Biochemist: Two chains are under discussion, a phage terminase small subunit P27 family protein from Bacteroides and a 71-residue minibinder aimed at it.
Target sequence: MESYKNIEQRLRKAMKEQGTYSKAMDFPISLAAGSYMAYLKARDVVQDMDICTTRVSREGNEYKVVNPEYEVMIDMAEQTRKALRELRLTRATIEAGSDDDEVDILVKLVDDAGKKRPDKA
Starting binder sequence: SPEERYRRHKERARGIIKFPYDKIIERIREFAAPYPEQLDALERRYREKSAARDYIGAKQALDGMIALALQ

Co-folded model of the target and the binder:
Amino acid sequence: MESYKNIEQRLRKAMKEQGTYSKAMDFPISLAAGSYMAYLKARDVVQDMDICTTRVSREGNEYKVVNPEYEVMIDMAEQTRKALRELRLTRATIEAGSDDDEVDILVKLVDDAGKKRPDKA
Amino acid sequence: SPEERYRRHKERARGIIKFPYDKIIERIREFAAPYPEQLDALERRYREKSAARDYIGAKQALDGMIALALQ
Repeated sequence: MESYKNIEQRLRKAMKEQGTYSKAMDFPISLAAGSYMAYLKARDVVQDMDICTTRVSREGNEYKVVNPEYEVMIDMAEQTRKALRELRLTRATIEAGSDDDEVDILVKLVDDAGKKRPDKA
Repeated sequence: SPEERYRRHKERARGIIKFPYDKIIERIREFAAPYPEQLDALERRYREKSAARDYIGAKQALDGMIALALQ
């Protein structure tokens, strides 16, 4: 897994190559690196997990909810997309690999996870 | 038990977010140096809300710290 510092450097380099880097963007770059790092950690954690886990209501009834780690992965993927848009990096991403962007794959997973179905009620 | 397993899932999810947020808070201290008292209060509030699992409150505190750093 890439380090936080390496992610910052890659984002800064990409912005310099676009001509959009300025010193004022150093903190926004750090924010983007943080959300991307959280996404990567969550992705690694959820690789072999089910999307849902079972909870028990006060009344003793079992029902399914989305695993919290999976929710983090989805949330951080969306935060990363937003941050990359603010850094003006989405154009370079579209030109470089428009068909299989990891972020686009995660948007589909969010749609699937949003359809919760209790096993028992 | 299912509830014990769910609690472990929540604790791990919190740990995933805590690590990059700790790094961001370090950066915030670099960029919000003119406002050390406000920053300390917001960081304390962030830790308090996170420990209480008040994620709305924790997010508000983090947003406040980010706003200080963007000034």
Where does the binder sit?

Structural biologist: Mostly along its first helix. Near the start of that helix, Pro2, Glu3 and Tyr6 meet the target's strand residues Thr54, Arg55, Val56 and Val65. His9, Arg12, Ala13 and Ile16 follow, around the target's Asn67, Pro68, Glu69, Ala42 and Val45. Further along, Pro20, Ile24, Ile28 and Phe31 run past the target's Gly34, Ala38, Leu31 and Phe27. The binder's third helix adds Ile66, Ala69 and Leu70 against Phe27. Every structure and every verdict here comes from a model; nothing has been measured. Each swap is made on the parent sequence, meaning the best design so far.

Biochemist: Trial 1 is I16L. The parent's Ile16 packs on the target's Ala42, Val45 and Glu69. What does leucine do?

Structural biologist: It is predicted to be very harmful, so the parent sequence stays. The model finds no reliable placement for the variant, leaving no new contacts to read. The two side chains are similar in size and greasiness, so the old contacts don't explain the drop.

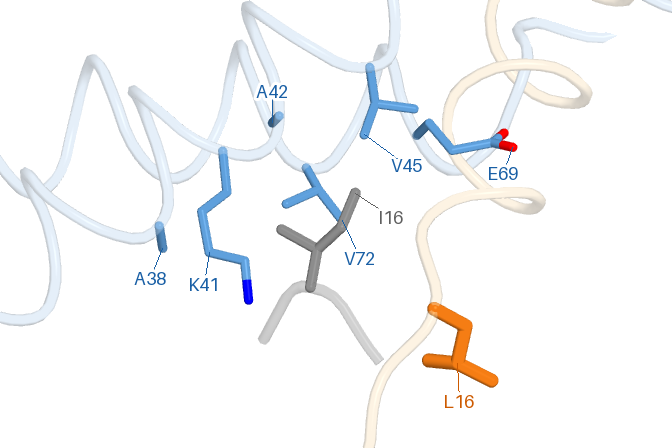
Close-up of I16L laid onto the parent's pose, with the old side chain gray, the new one orange and the target's residues, including Ala42, Val45 and Glu69, blue. Dashes in these pictures mark polar contacts in a single prediction; some don't hold up in repeat predictions, and the text doesn't count them.

Biochemist: Trial 2 is Y21F, which removes only a hydroxyl. Tyr21 lies at the edge, with slight contact to the target's Met76 and Gln79.

Structural biologist: This variant ranks far worse and is dropped. Its binding pose is too uncertain to interpret, and such a marginal contact doesn't account for so large a loss.

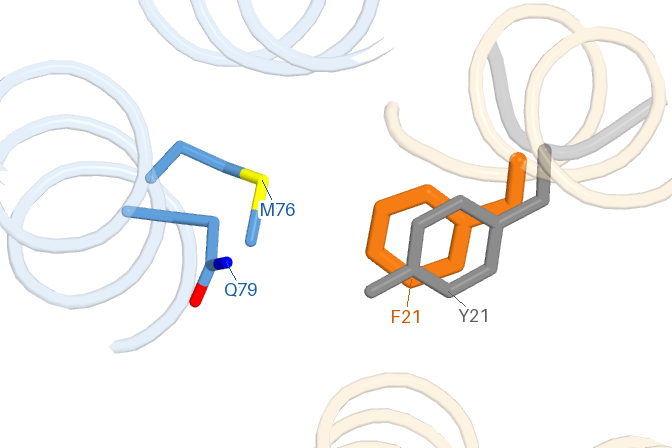
Close-up of Y21F beside the target's Met76 and Gln79.

Biochemist: Trial 3, R12A. Arg12 forms a salt bridge with the target's Glu69 and packs on it and on Val45.

Structural biologist: Predicted binding is far weaker, and arginine stays. No dependable pose emerges with alanine. A likely reason is that alanine has neither the charge to pair with Glu69 nor the length to cover Val45.

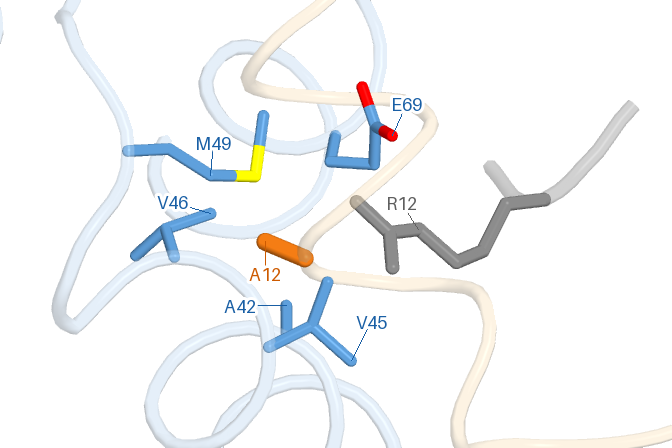
Close-up of R12A laid onto the parent's pose, near the target's Val45 and Glu69.

Biochemist: Trial 4 is I24L, where Ile24 packs on the target's Leu31.

Structural biologist: The leucine variant is expected to be a much weaker binder, so it is not kept. The model can't place it with any certainty. As at position 16, one greasy side chain replaces another of similar size, and the contacts offer no explanation.

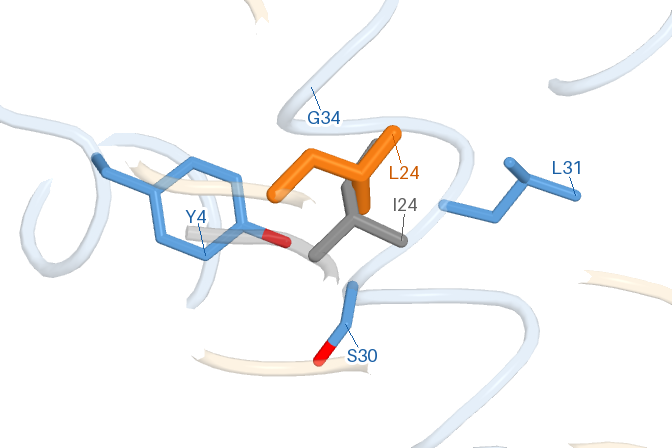
Close-up of I24L near the target's Tyr4, Ser30, Leu31 and Gly34.

Biochemist: Trial 5 puts a charge where an aromatic ring was: Y6R. Tyr6 packs on the target's Arg55, Val65 and Pro68.

Structural biologist: That is predicted to be severely harmful, and the parent sequence is unchanged. No trustworthy complex forms in the model. Arginine would bring a second positive charge near the target's Arg55, which may be part of the problem.

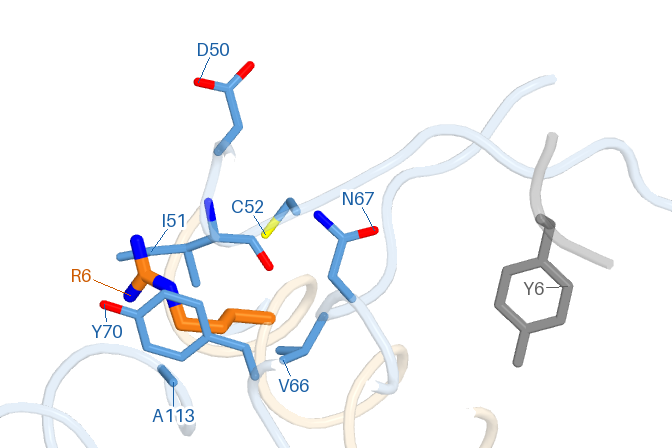
Close-up of Y6R laid onto the parent's pose, with target residues including Asp50, Asn67 and Tyr70.

Biochemist: In trial 6, F31G, the whole side chain goes. Phe31 packs on the target's Asp26 and Phe27.

Structural biologist: The glycine version ranks far worse and goes no further. Its pose is unresolved. Glycine has no side chain to cover Phe27, and it also tends to loosen a helix; either could contribute.

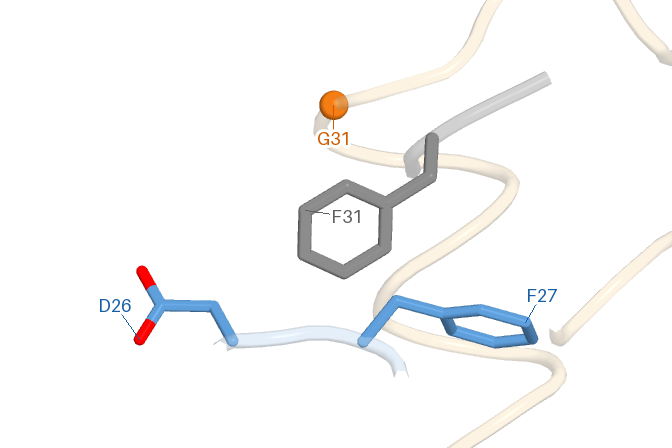
Close-up of F31G laid onto the parent's pose, beside the target's Asp26 and Phe27.

Biochemist: Trial 7 is R27Y. Arg27 makes a salt bridge with the target's Glu8 and packs on Phe27 and Ser30.

Structural biologist: Here too the variant is expected to bind far more weakly, so arginine is retained. The model gives no settled arrangement. Tyrosine could still offer a ring to Phe27, but not a positive charge to Glu8, which probably matters.

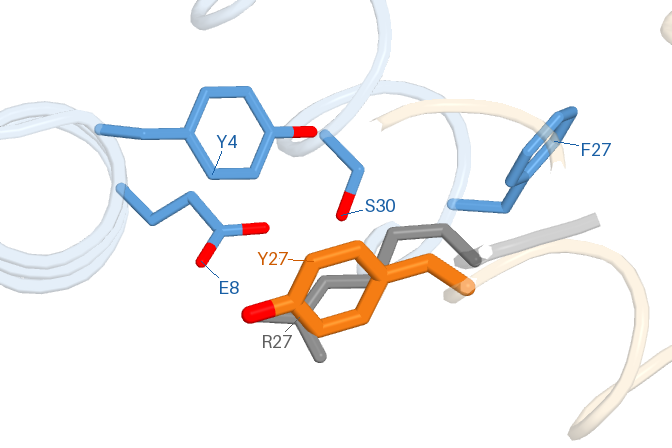
Close-up of R27Y laid onto the parent's pose, near the target's Tyr4, Glu8, Phe27 and Ser30.

Biochemist: Trial 8 returns to position 31 with F31L, a greasy side chain in place of the ring that meets the target's Asp26 and Phe27.

Structural biologist: Leucine is predicted to be very harmful as well, and Phe31 remains. Again the complex can't be placed reliably. With glycine and leucine both failing in the model, the aromatic ring itself seems to matter against Phe27.

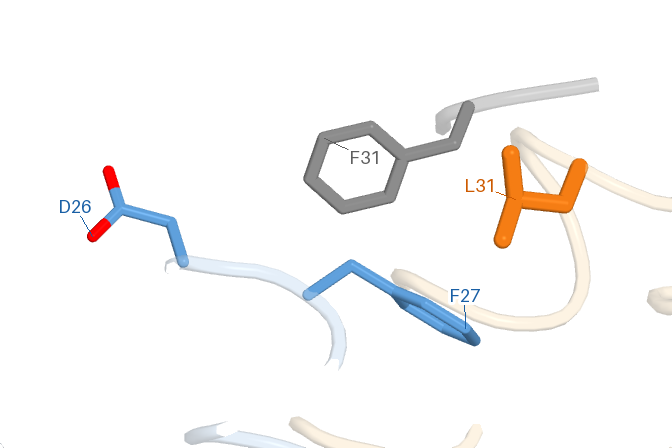
Close-up of F31L beside the target's Asp26 and Phe27.

Biochemist: Trial 9, H9K. His9 packs on the target's Thr53, Asn67, Pro68 and Glu69, and hydrogen-bonds to Asn67 and Glu69.

Structural biologist: It ranks worse, though this time a pose can be read, and the parent sequence holds. The binder shifts. Lys9 keeps only Pro68, and Glu3 loses its salt bridge with the target's Arg55, while Tyr6 and Lys10 pick up Glu71. Those gains apparently don't repay the lost polar contacts.

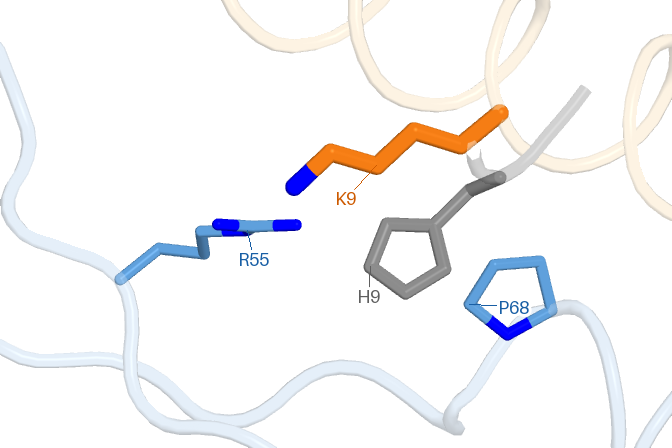
Close-up of H9K with the old binder laid onto the new pose, near the target's Arg55 and Pro68.

Biochemist: Trial 10 is K23P, in the middle of the first helix. Lys23 packs on the target's Tyr4.

Structural biologist: Predicted binding is far weaker, and the swap is discarded. No firm pose is available. Proline commonly disrupts a helix, which could disturb much more than the contact with Tyr4.

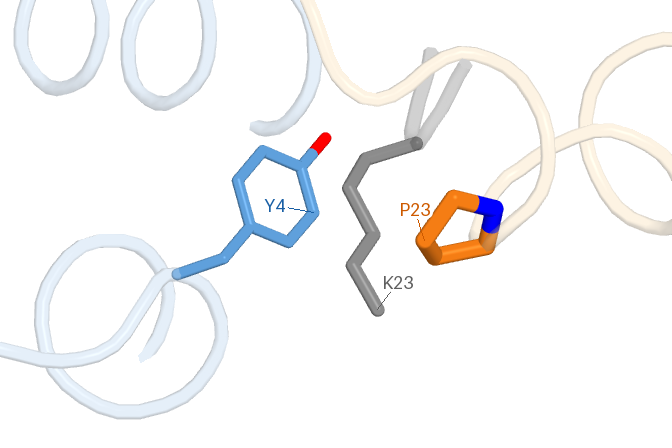
Close-up of K23P laid onto the parent's pose, beside the target's Tyr4.

Biochemist: Trial 11 enlarges a small residue: A13M. Ala13 packs on the target's Pro68 and Glu69.

Structural biologist: The swap looks harmless, ranking level with the parent sequence, which is kept. Met13 adds the target's Val72, and Arg27 gains a salt bridge with Asp26, but Glu3 loses its own with Arg55. Gains and losses may roughly cancel.

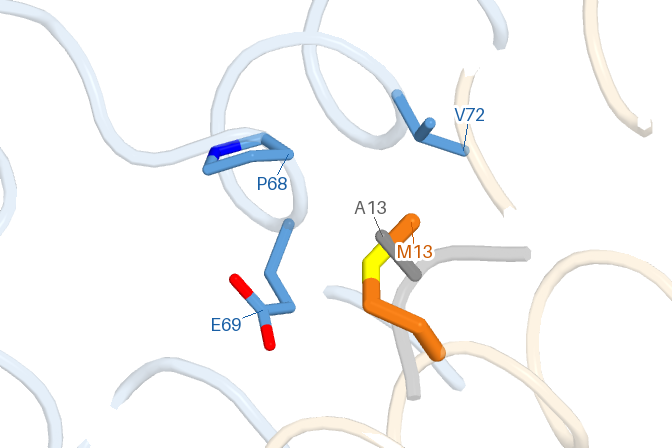
Close-up of A13M near the target's Pro68, Glu69 and Val72.

Biochemist: Trial 12, P2I, is at the start of the helix, where Pro2 packs on the target's Thr54 and Val56.

Structural biologist: Little changes in the ranking, and proline stays. Ile2 keeps both contacts and adds Arg55 and Glu62. Those two are charged, so a greasy side chain probably gains little from them.

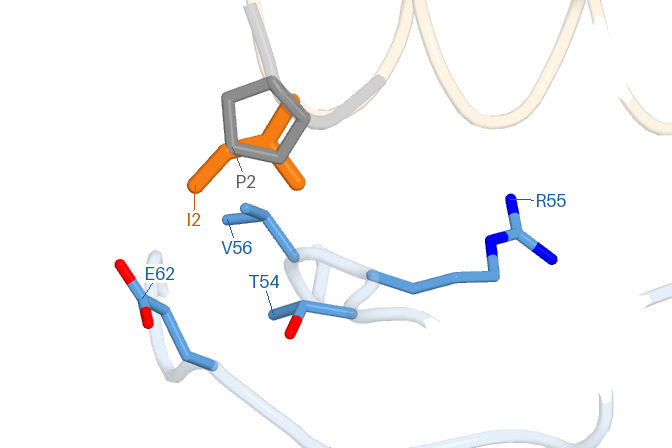
Close-up of P2I near the target's Thr54, Arg55, Val56 and Glu62.

Biochemist: Trial 13 is R5Y. Arg5 has only a glancing contact with the target's Thr53.

Structural biologist: Even so, the tyrosine variant ranks far worse and is set aside. Its pose can't be trusted, and the parent's contacts don't show why this position is so sensitive.

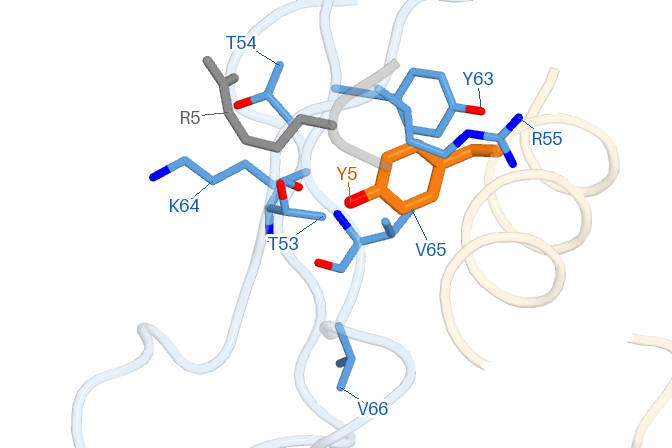
Close-up of R5Y laid onto the parent's pose, with target residues including Thr53, Arg55 and Val65.

Biochemist: Trial 14 is P20L. Pro20 sits within the first helix and packs on the target's Gly34 and Ala38.

Structural biologist: This one is predicted to be helpful, and P20L joins the parent sequence. Leu20 touches the same two residues, so direct contact explains little. Leucine suits a helix better than proline does, which may be the benefit.

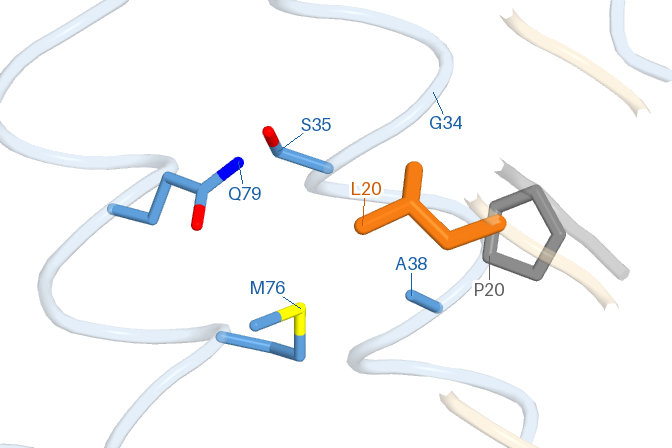
Close-up of P20L near the target's Gly34, Ser35, Ala38, Met76 and Gln79.

Biochemist: Trial 15 revisits position 23 with K23L, made on the parent carrying Leu20. Lys23 still packs on the target's Tyr4.

Structural biologist: The leucine variant is expected to be a stronger binder, so K23L is carried forward too. Leu23 keeps Tyr4 and adds Met37. A greasy side chain plausibly suits those neighbors better than a charged one.

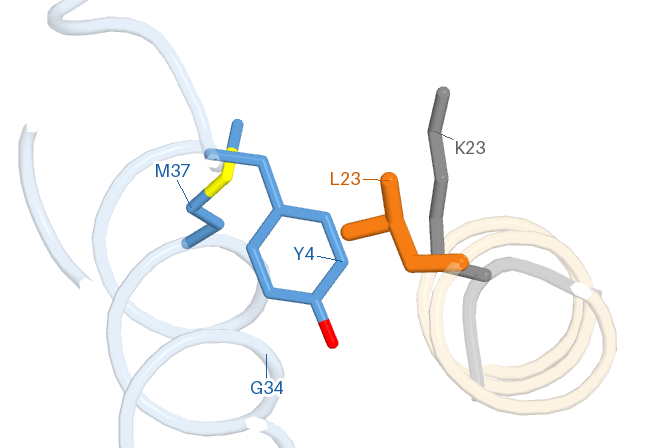
Close-up of K23L near the target's Tyr4, Gly34 and Met37.

Biochemist: Trial 16 tries the other long basic residue at position 9, H9R. His9 has the same packing and hydrogen bonds as before.

Structural biologist: No real difference is predicted, and histidine remains. Arg9 still packs on the target's Asn67, Pro68 and Glu69, adds Met49, and hydrogen-bonds to Thr53 and Asn67. Unlike lysine in trial 9, it keeps polar contacts here, a likely reason it holds level.

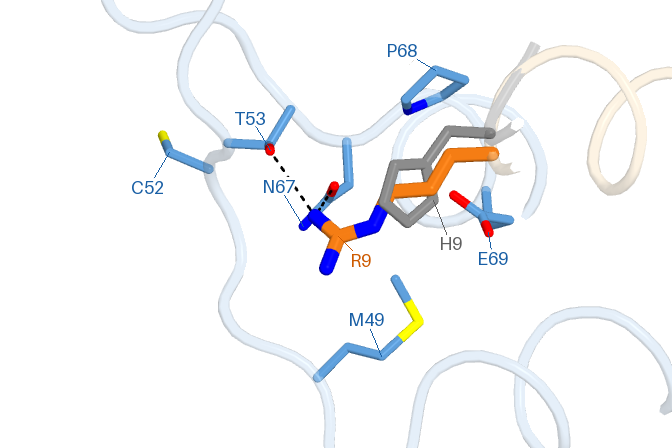
Close-up of H9R near the target's Met49, Thr53, Asn67, Pro68 and Glu69.

Biochemist: Trial 17 goes back to position 16 with I16F. In the current parent, Ile16 packs on the target's Ala42, Val45 and Val72.

Structural biologist: Phenylalanine ranks better, and I16F becomes part of the parent sequence. Phe16 holds all three residues and reaches Lys41 and Glu69. Its larger surface probably outweighs some lost packing nearby, such as Ile24 on Leu31.

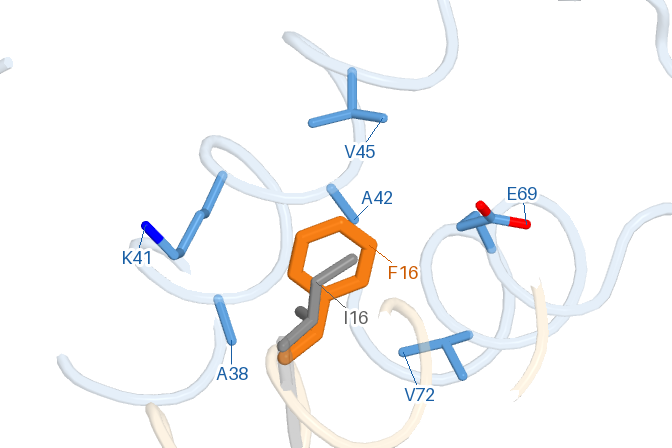
Close-up of I16F near the target's Ala38, Lys41, Ala42, Val45, Glu69 and Val72.

Biochemist: Trial 18 moves to the third helix: L70Y. Leu70 packs on the target's Phe27 and Pro28.

Structural biologist: The swap is predicted to be neutral, and leucine stays. Tyr70 keeps both contacts and adds Leu31 and Glu86, yet the extra reach brings no clear gain.

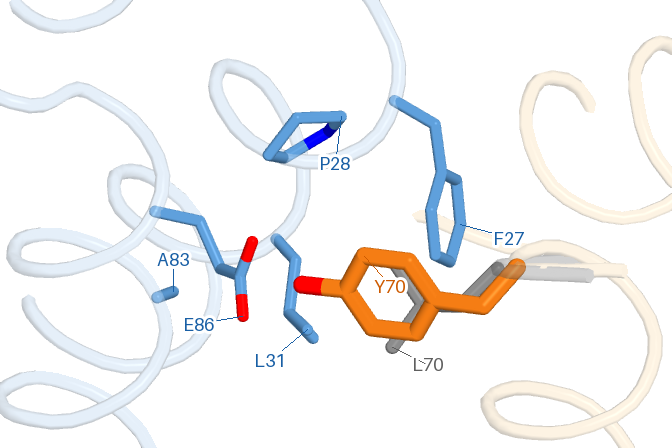
Close-up of L70Y near the target's Phe27, Pro28, Leu31, Ala83 and Glu86.

Biochemist: Trial 19 is Y6F, keeping the ring and removing the hydroxyl. Tyr6 now packs on the target's Thr53, Arg55, Val65 and Pro68.

Structural biologist: It is predicted to be very harmful, and tyrosine is retained. Phe6 holds no lasting contact with the target, and Lys59 loses its hold on Met76 and Gln79. The hydroxyl seems to matter, although the parent shows no hydrogen bond from Tyr6 to explain how.

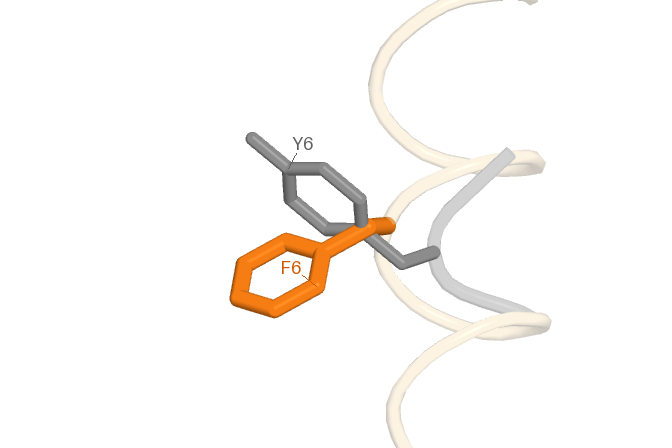
Close-up of Y6F with the old binder laid onto the new pose; no target residue is close enough to be drawn.

Biochemist: So which design finishes as the best?

Structural biologist: The parent sequence after trial 17, carrying P20L, K23L and I16F. It is predicted to be a far stronger binder than the starting design.
Final binder sequence: SPEERYRRHKERARGFIKFLYDLIIERIREFAAPYPEQLDALERRYREKSAARDYIGAKQALDGMIALALQ

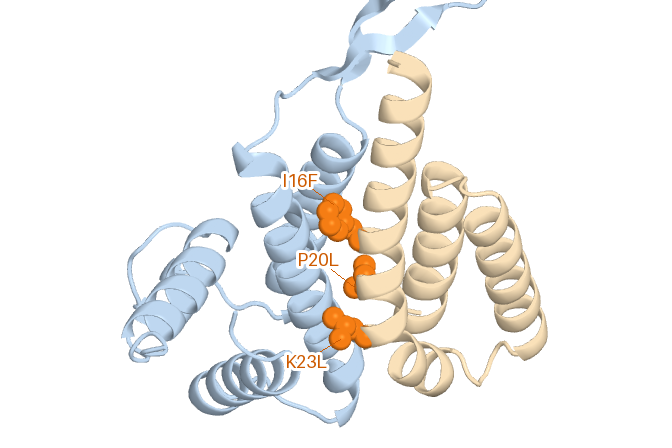
The whole final complex, with the target pale blue, the binder pale orange, and the side chains that differ from the start as orange spheres.

Biochemist: What, then, does this target want from a binder?

Structural biologist: The predictions favor a first helix with a greasy face and a few well-placed polar groups. At position 16, a large aromatic side chain fills the patch around the target's Ala42, Val45 and Val72; leucine is a poor choice there. Position 23 favors leucine beside Tyr4 and Met37, and position 20 favors leucine over proline. Position 31 needs its phenylalanine against Phe27, and position 24 its isoleucine.

Biochemist: And the polar positions?

Structural biologist: Keep Arg12 opposite the target's Glu69, and Arg27 near Ser30 and Phe27. Position 6 wants tyrosine, since both arginine and phenylalanine fail in the model. Position 9 accepts histidine or arginine, but not lysine. Positions 2, 13 and 70 tolerate the one change tried at each. Avoid proline at position 23, and be cautious with Arg5 and Tyr21: their swaps are predicted to be very costly, for reasons the contacts don't reveal.